# Tuning a minibinder for the copper chaperone PCu(A)C

The target is the copper chaperone PCu(A)C from unclassified Nitrosomonadales.

Target sequence: MIKPYQSGPHKFGWLLLALLLSTGVHADGIQVDGAWARAVPGRDSANVFMFITSVQDATLVGASSPAAKAVELRTMTHKGSMMTTHGVESVSLPANKRVDMTSIHGYHLALTGLSAPLQAGATVPLTLNVETAGKQNIKVDVRAEVRPAKK

Starting binder: GYIVRRLRADNGLEYLYIKLKKDGKIYDFFIFPNNSEGGYDDDNPNIVIVNLVIDGEPYPYEKYTKEEMKEILKREMGAPEEVLKAYDEFLQ

Predicted complex (target, then binder):
Amino acid sequence: MIKPYQSGPHKFGWLLLALLLSTGVHADGIQVDGAWARAVPGRDSANVFMFITSVQDATLVGASSPAAKAVELRTMTHKGSMMTTHGVESVSLPANKRVDMTSIHGYHLALTGLSAPLQAGATVPLTLNVETAGKQNIKVDVRAEVRPAKK
Amino acid sequence: GYIVRRLRADNGLEYLYIKLKKDGKIYDFFIFPNNSEGGYDDDNPNIVIVNLVIDGEPYPYEKYTKEEMKEILKREMGAPEEVLKAYDEFLQ
């Protein structure tokens, strides 16, 4: 009379849970990648950069972060020979286009009124507000890796 | 003619502005060193970020090495030696 005891599938349950926690979550067809942040020297502000892809036509209409008093959508444009920066109300996310928000010279995010200095190697949590073509409002959680301040 | 000027954006970023005429078109180049203060997408000091406007129509920014951008100004645009000298001086 031999009763083999079964070891086993519960170990995979633990591993599956860990894998789920380690995978990025892309809400409702919005993918964000390459998210990172850099503090502006001598100020309580930082820039946040990323790529955003939406599977459907959508619009990034705002963002927020518990690390800052405000998050702005900003860009740089020209007027004659002068380059100027300004806030924008939104950024267009055409369906299946990887939108480049990785440079201060184009669309990017600005954190103002930081509650504490950003530490290189830490992450900054953000929530993006995206409006789809069907007028659905989606919140996307992003963690941006803090890079060292540039010299 | 041409124009070459060191200018500063309203966010404090310094750039070299170059206006050139070629083949009946007006080209405006706004050339930013990557290693200036104020935040950047890459830490490579040999990269410049270039905003280009052709006949008033802006194009997405592009990244070039300092040498690649100089070759574009020299070979593609036929930039005068004074412009190339100002470019080198600006990016030293």

All structures and binding effects here are computed, not measured.

## Mutant 1

The binder gets alanine in place of Tyr15 and leucine in place of Phe30, both on strands. Tyr15 hydrogen-bonds to the backbone of target Ser81 and Met83, while Phe30 lies against target His78, Ser81 and Met83.

If these substitutions are engineered in, the target is predicted to find a far looser partner, so the starting design remains the incumbent. Ala15 cannot make those bonds, Leu30 loses target Ser81, and the pose shifts. Both aromatics may help hold the binder in register.

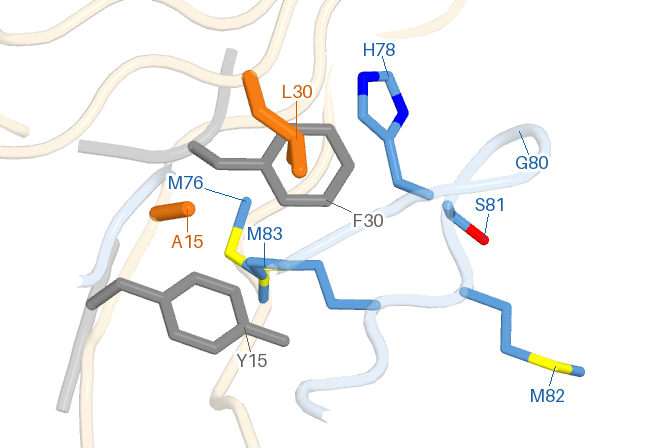
Ala15 and Leu30 near target His78, Ser81 and Met83, with old side chains gray, new ones orange and target residues blue. Only one of the repeated predictions is pictured each time, with dashes for its possible hydrogen bonds; only those that persist from model to model count as bonds in the text.

## Mutant 2

Next come glutamate in place of Asp41 and threonine in place of Asp42. These loop aspartates use their backbones to hydrogen-bond to target Arg147 and Lys150, respectively.

For this variant, predicted affinity stays about level, and the incumbent stays. Both bonds lapse as the pose shifts, though binder Lys63 gains one to target Thr102, which may compensate.

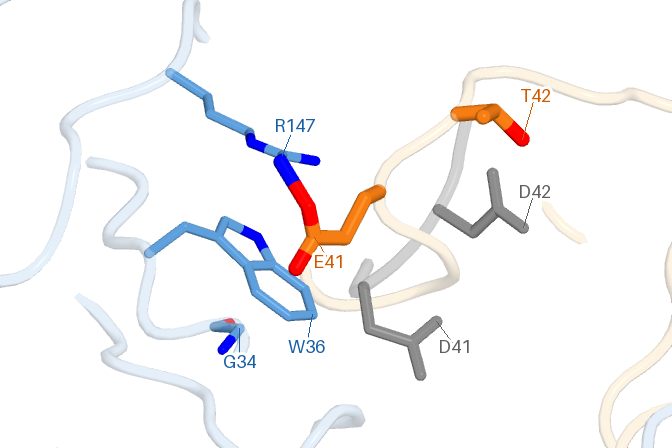
Glu41 and Thr42 with target Trp36 and Arg147, the old binder overlaid on the new pose.

## Mutant 3

This one has tryptophan in place of Arg8, a strand residue grazing target Met82, and serine in place of Asp10, a loop residue hydrogen-bonded to target Met83 and Thr85.

The pair yields a binder computed to roughly match the incumbent, and is dropped. Trp8 finds no lasting contact. Ser10 keeps the bonds to the target's backbone, which probably matter more than the lost one to its Thr85 side chain.

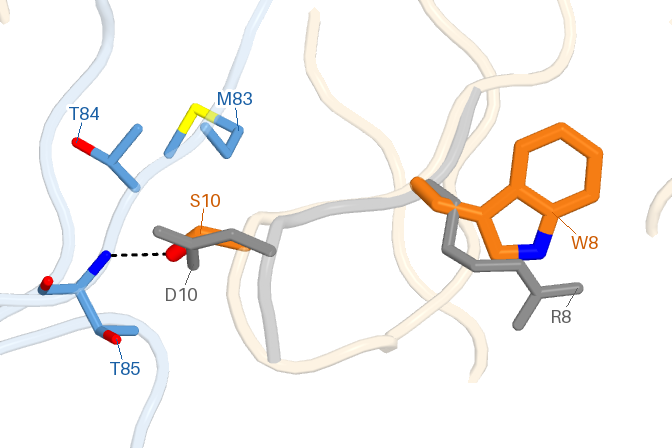
Ser10 and Trp8 with target Met83, Thr84 and Thr85, the old binder overlaid.

## Mutant 4

Try aspartate in place of Gly38, a loop residue brushing target Ile104, and lysine in place of Asn51, a strand residue against target Met83.

This combination is expected to strengthen the complex, and it becomes the incumbent. Asp38 hydrogen-bonds to target Asn47 and contacts Phe49 and Ile104. Lys51 lies along target Met76 and Met83 and bonds to the backbone of Met76 and His105. Lysine's long hydrocarbon stem and amine tip plausibly suit methionines bordered by carbonyls, but either substitution could supply the gain.

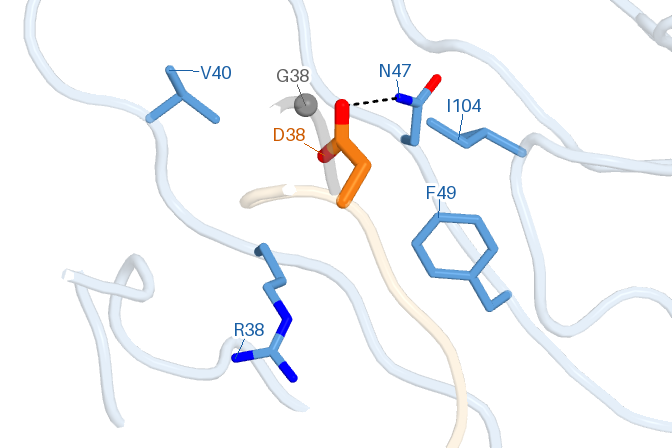
Asp38 among target Asn47, Phe49 and Ile104, the old binder overlaid.

## Mutant 5

Here we have tyrosine in place of Phe32 and isoleucine in place of Thr65, both on strands. Phe32 nestles among target Met76, Met83 and His105, and Thr65 touches target Tyr5.

With these engineered in, the modelled partnership is far looser, and mutant 4 stands. On the target, Tyr32 keeps only His105, Ile65 holds nothing, and binder Lys51 loses part of its grip. The added hydroxyl probably fits poorly in this snug, greasy site.

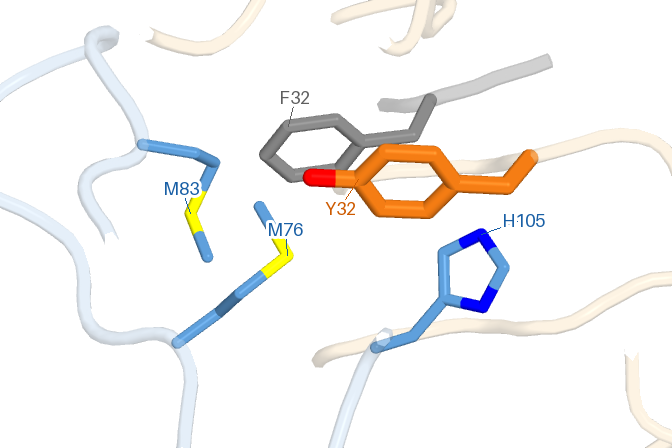
Tyr32 beside target Met76, Met83 and His105.

## Mutant 6

The strand substitutions are leucine in place of Tyr17, which touches target Ser81, and phenylalanine in place of Ile47, which touches target Tyr5.

Computed affinity holds roughly steady, so neither is kept. Leu17 still reaches target Ser81, suggesting no ring is needed. Phe47 loses target Tyr5 at no evident cost.

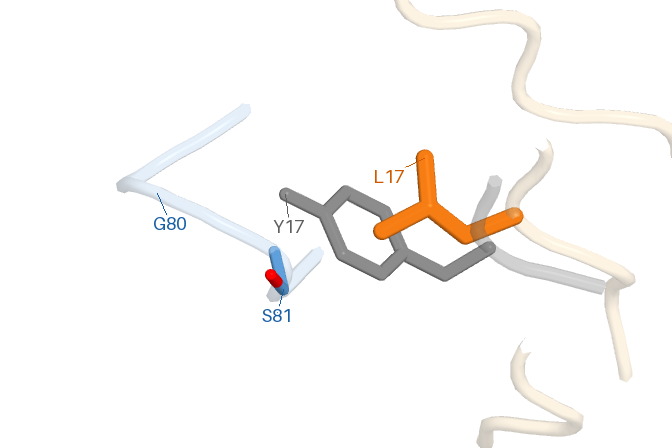
Leu17 beside target Gly80 and Ser81.

## Mutant 7

Now take methionine in place of Asp41, whose loop rests on target Trp36 in the incumbent, and asparagine in place of Val53, a strand residue against target His78.

Together they yield a looser predicted binder and are discarded. Met41 only skims target Thr102. Asn53 gains a hydrogen bond to target His78, but binder Pro58 loses that histidine and binder Asp38 its bond to target Asn47. Those losses may outweigh the gain.

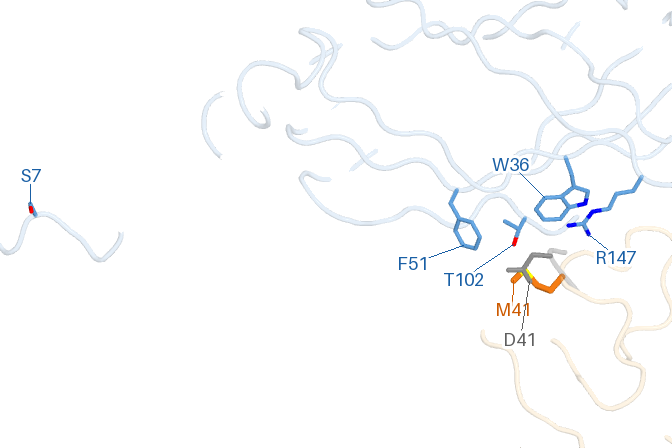
Met41 with target Trp36, Thr102 and Arg147.

## Mutant 8

This mutant carries isoleucine in place of Tyr15, the strand residue bonded to the backbone of target Ser81 and Met83, and tryptophan in place of Asp41, next to target Trp36.

The pair is expected to weaken the complex, leaving the incumbent in place. Trp41 reaches target Gly34, Phe51 and Arg147. Ile15 touches target Met83 but, like alanine, has no hydroxyl to bond with, a likely contributor to both declines.

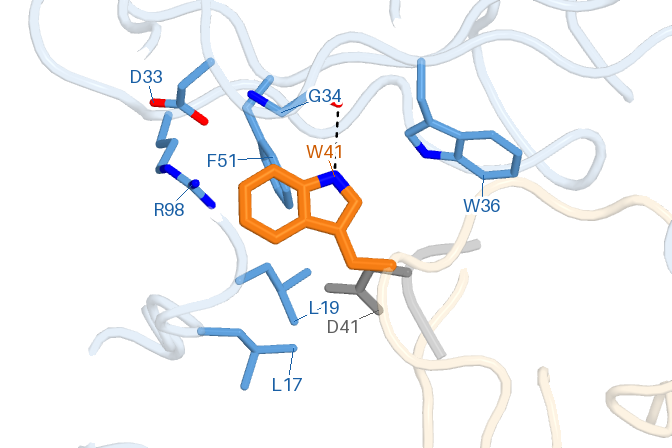
Trp41 with target Gly34, Trp36 and Phe51.

## Mutant 9

Consider tryptophan in place of Phe30, on the strand facing target His78, Ser81 and Met83, plus lysine in place of Glu68, a helix residue grazing target Tyr5.

If both go in, the target should find a roughly unchanged partner, by prediction, and the incumbent stays. Trp30 preserves the ring's contacts and bonds to the backbone of target Ser81, while Lys68 makes no steady contact. A larger aromatic seems tolerated.

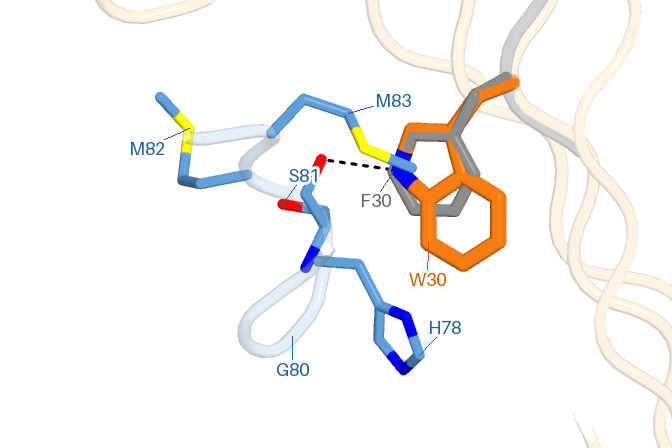
Trp30 against target His78, Ser81 and Met83.

## Mutant 10

The binder takes glutamate in place of Phe32, the strand residue among target Met76, Met83 and His105, and leucine in place of Ile72, a helix residue touching target Ile2.

Predicted affinity falls steeply, and both are dropped. No reliable binding arrangement emerges, so contacts cannot be read. Burying a charge between methionines is the likelier culprit, consistent with tyrosine's showing here.

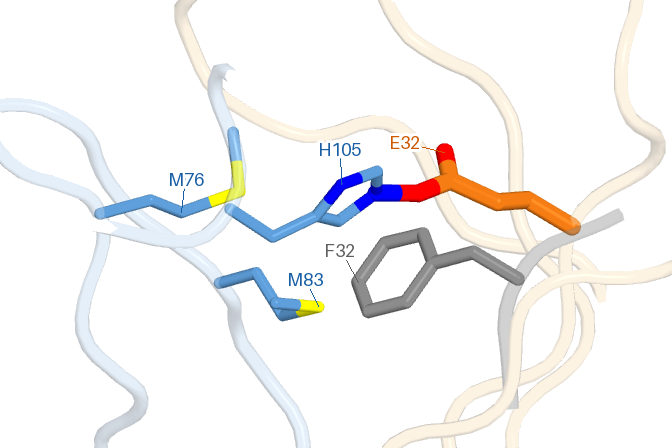
Glu32 with target Met76, Met83 and His105.

## Mutant 11

In the loops go arginine in place of Asn35, which brushes target Lys150, and leucine in place of Pro58, which rests on target His78.

These yield a modelled binder about equal to the incumbent and are not retained. Arg35 finds no stable partner and Leu58 moves to target Thr77, so both positions appear forgiving.

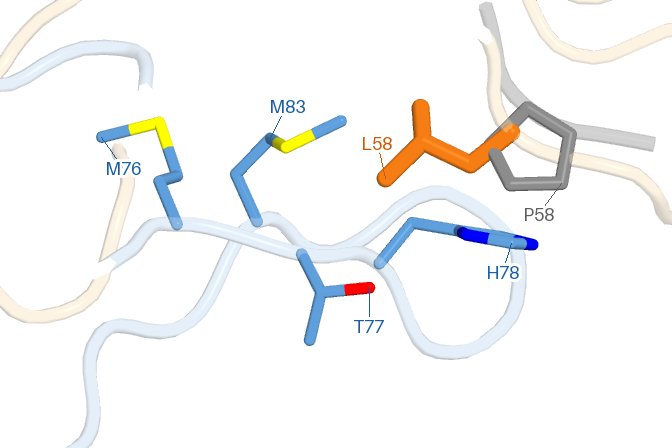
Leu58 near target Thr77 and His78.

## Mutant 12

Next is serine in place of Asn35, on the loop near target Lys150, with leucine in place of Ile49, a strand residue against target His105.

The expected effect is a weaker complex, so mutant 4 continues. Ser35 has no steady contact. Leu49 keeps target His105, but binder Lys51 loses both target methionines. Changing the branching at 49 may unsettle its strand neighbor.

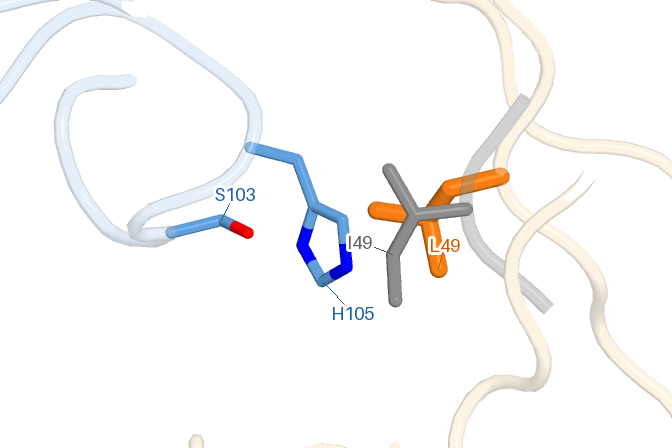
Leu49 near target Ser103 and His105.

## Mutant 13

This pairs phenylalanine in place of Ala9, a strand residue against target Met83, with arginine in place of Lys66, a helix residue without steady target contact.

Engineer these in and the target is predicted to meet a much looser partner; neither is kept. Phe9 touches target Met76, Met83, Thr85 and Ile104, but binder Asp10 loses its backbone bond to Met83, and binder Asn11 and Leu13 lose contacts too. Since Arg66 remains uninvolved, the ring probably wedges the surfaces apart.

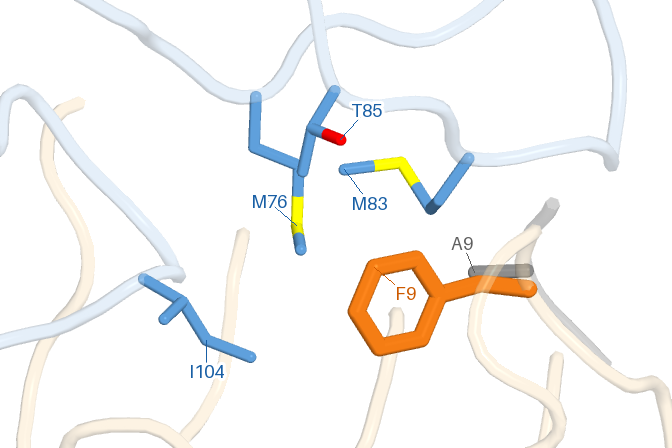
Phe9 among target Met76, Met83, Thr85 and Ile104.

## Mutant 14

One loop receives aspartate in place of Glu37 and proline in place of Tyr40. Their backbones hydrogen-bond to target Arg38 and Thr102, respectively.

For this variant, predicted affinity rises, making it the incumbent. Asp37 keeps target Arg38, adds Ala149 and bonds to the backbone of Lys150. Pro40 rests on target Ser103, and binder Asp38 gains a backbone bond with target Ile104. A shorter acid and a stiffer loop may seat better, though their shares cannot be separated.

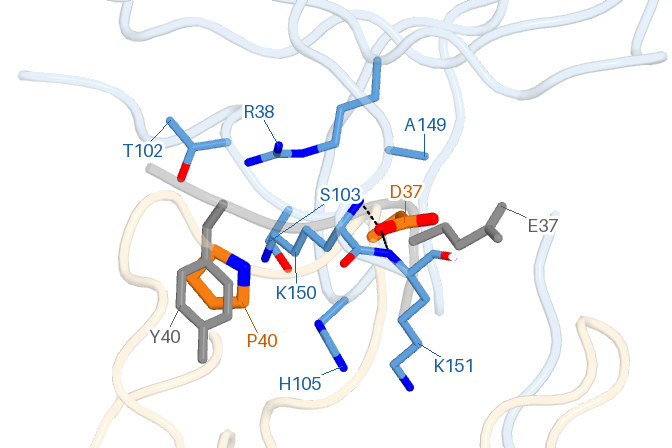
Asp37 and Pro40 with target Arg38, Ser103, Ala149 and Lys150.

## Mutant 15

Here it is glutamate in place of Leu7, a strand residue against target Ser81, and threonine in place of Asp42, a loop residue now without steady contact.

Applied to the incumbent, they yield a looser computed binder and are dropped. Thr42 gains a backbone bond to target Lys150, while Glu7 only skims target Ser81 and Met82. Thr42 was tolerated in mutant 2, so lost nonpolar packing at 7 seems likelier to blame.

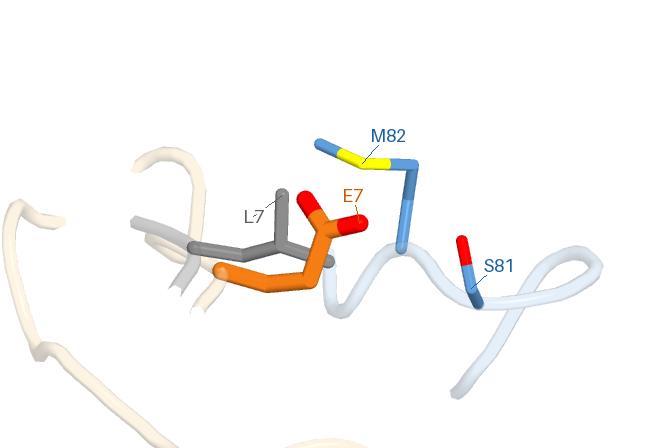
Glu7 near target Ser81 and Met82.

## Mutant 16

The loops get leucine in place of Asp38, which engages target Asn47, Phe49 and Ile104, and histidine in place of Gly56, which grazes target His78.

This is expected to weaken the complex, so mutant 14 stays. Neither newcomer holds a contact, and binder Asp37 and Pro40 lose target Arg38 and Ser103, respectively. Asp38's polar bonding probably helps pin the loop.

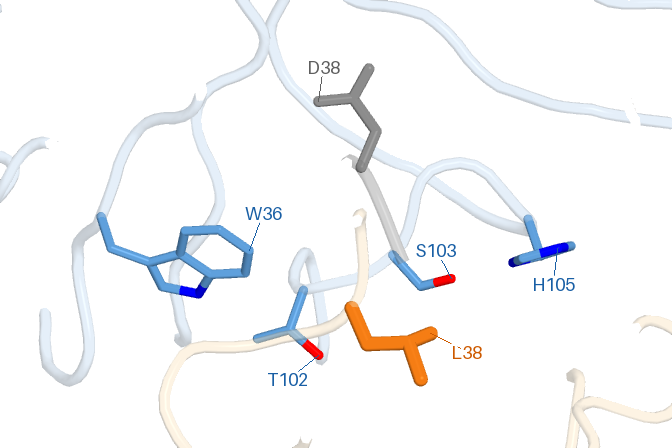
Leu38 with target Trp36, Ser103 and His105, the old binder overlaid.

## Mutant 17

Take isoleucine in place of Phe30, the strand residue spanning target His78, Ser81 and Met83, and valine in place of Gly39, a loop residue brushing target Thr102, Ser103 and His105.

With both installed, the predicted partnership is far looser, and they are discarded. Ile30 retains only target Met83, echoing leucine's reduced coverage. Valine may also distort the loop, since neighboring Asp38 loses its backbone bond to target Ile104.

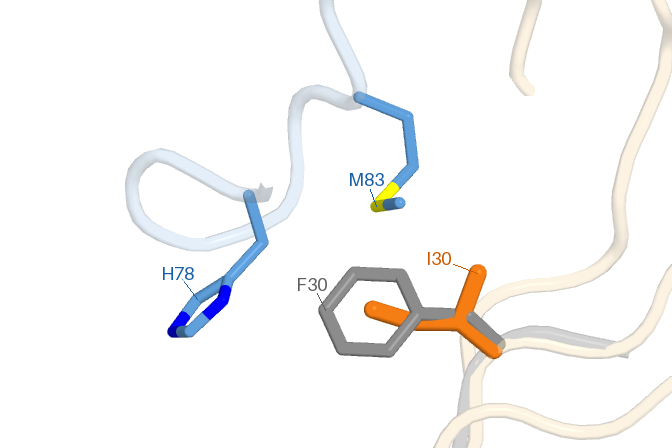
Ile30 with target His78 and Met83, the old binder overlaid.

## What this target wants

The best design is mutant 14, carrying Asp37, Asp38, Pro40 and Lys51. It is predicted to bind far better than the start, with a confidently modelled interface.

Final binder: GYIVRRLRADNGLEYLYIKLKKDGKIYDFFIFPNNSDDGPDDDNPNIVIVKLVIDGEPYPYEKYTKEEMKEILKREMGAPEEVLKAYDEFLQ

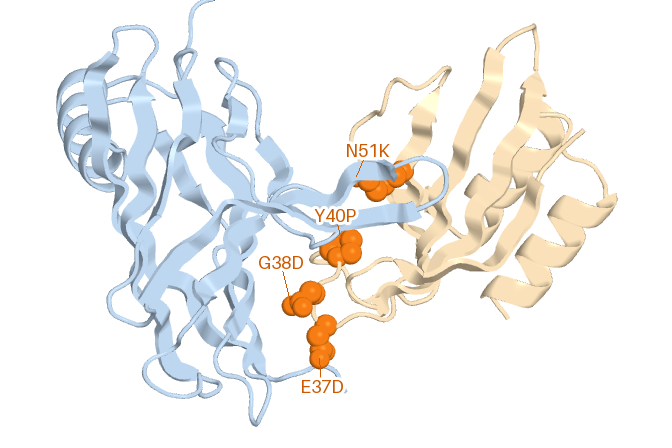
The final complex, with the target pale blue, the binder pale orange and substituted side chains as orange spheres.

The predictions favor an aromatic face over target Met76, His78 and Met83: phenylalanine at binder position 32, phenylalanine or tryptophan at 30, and tyrosine at 15 to bond with the target's backbone. Around it they favor a small residue at 9, leucine at 7, isoleucine at 49, valine at 53 and lysine at 51, with the backbone of residue 10 paired to target Met83.

They also favor an acidic binder loop with Asp37, Asp38, Gly39 and Pro40. In the final model, its Asp41 and Asp43 form salt bridges with target Arg147 and Lys150.

Since all substitutions came in pairs, single-position preferences are inferences. With that caveat, the predictions argue against polar groups at 32, aliphatic residues at 15 or 30, bulk at 9, and hydrophobic replacements at 38 or 41.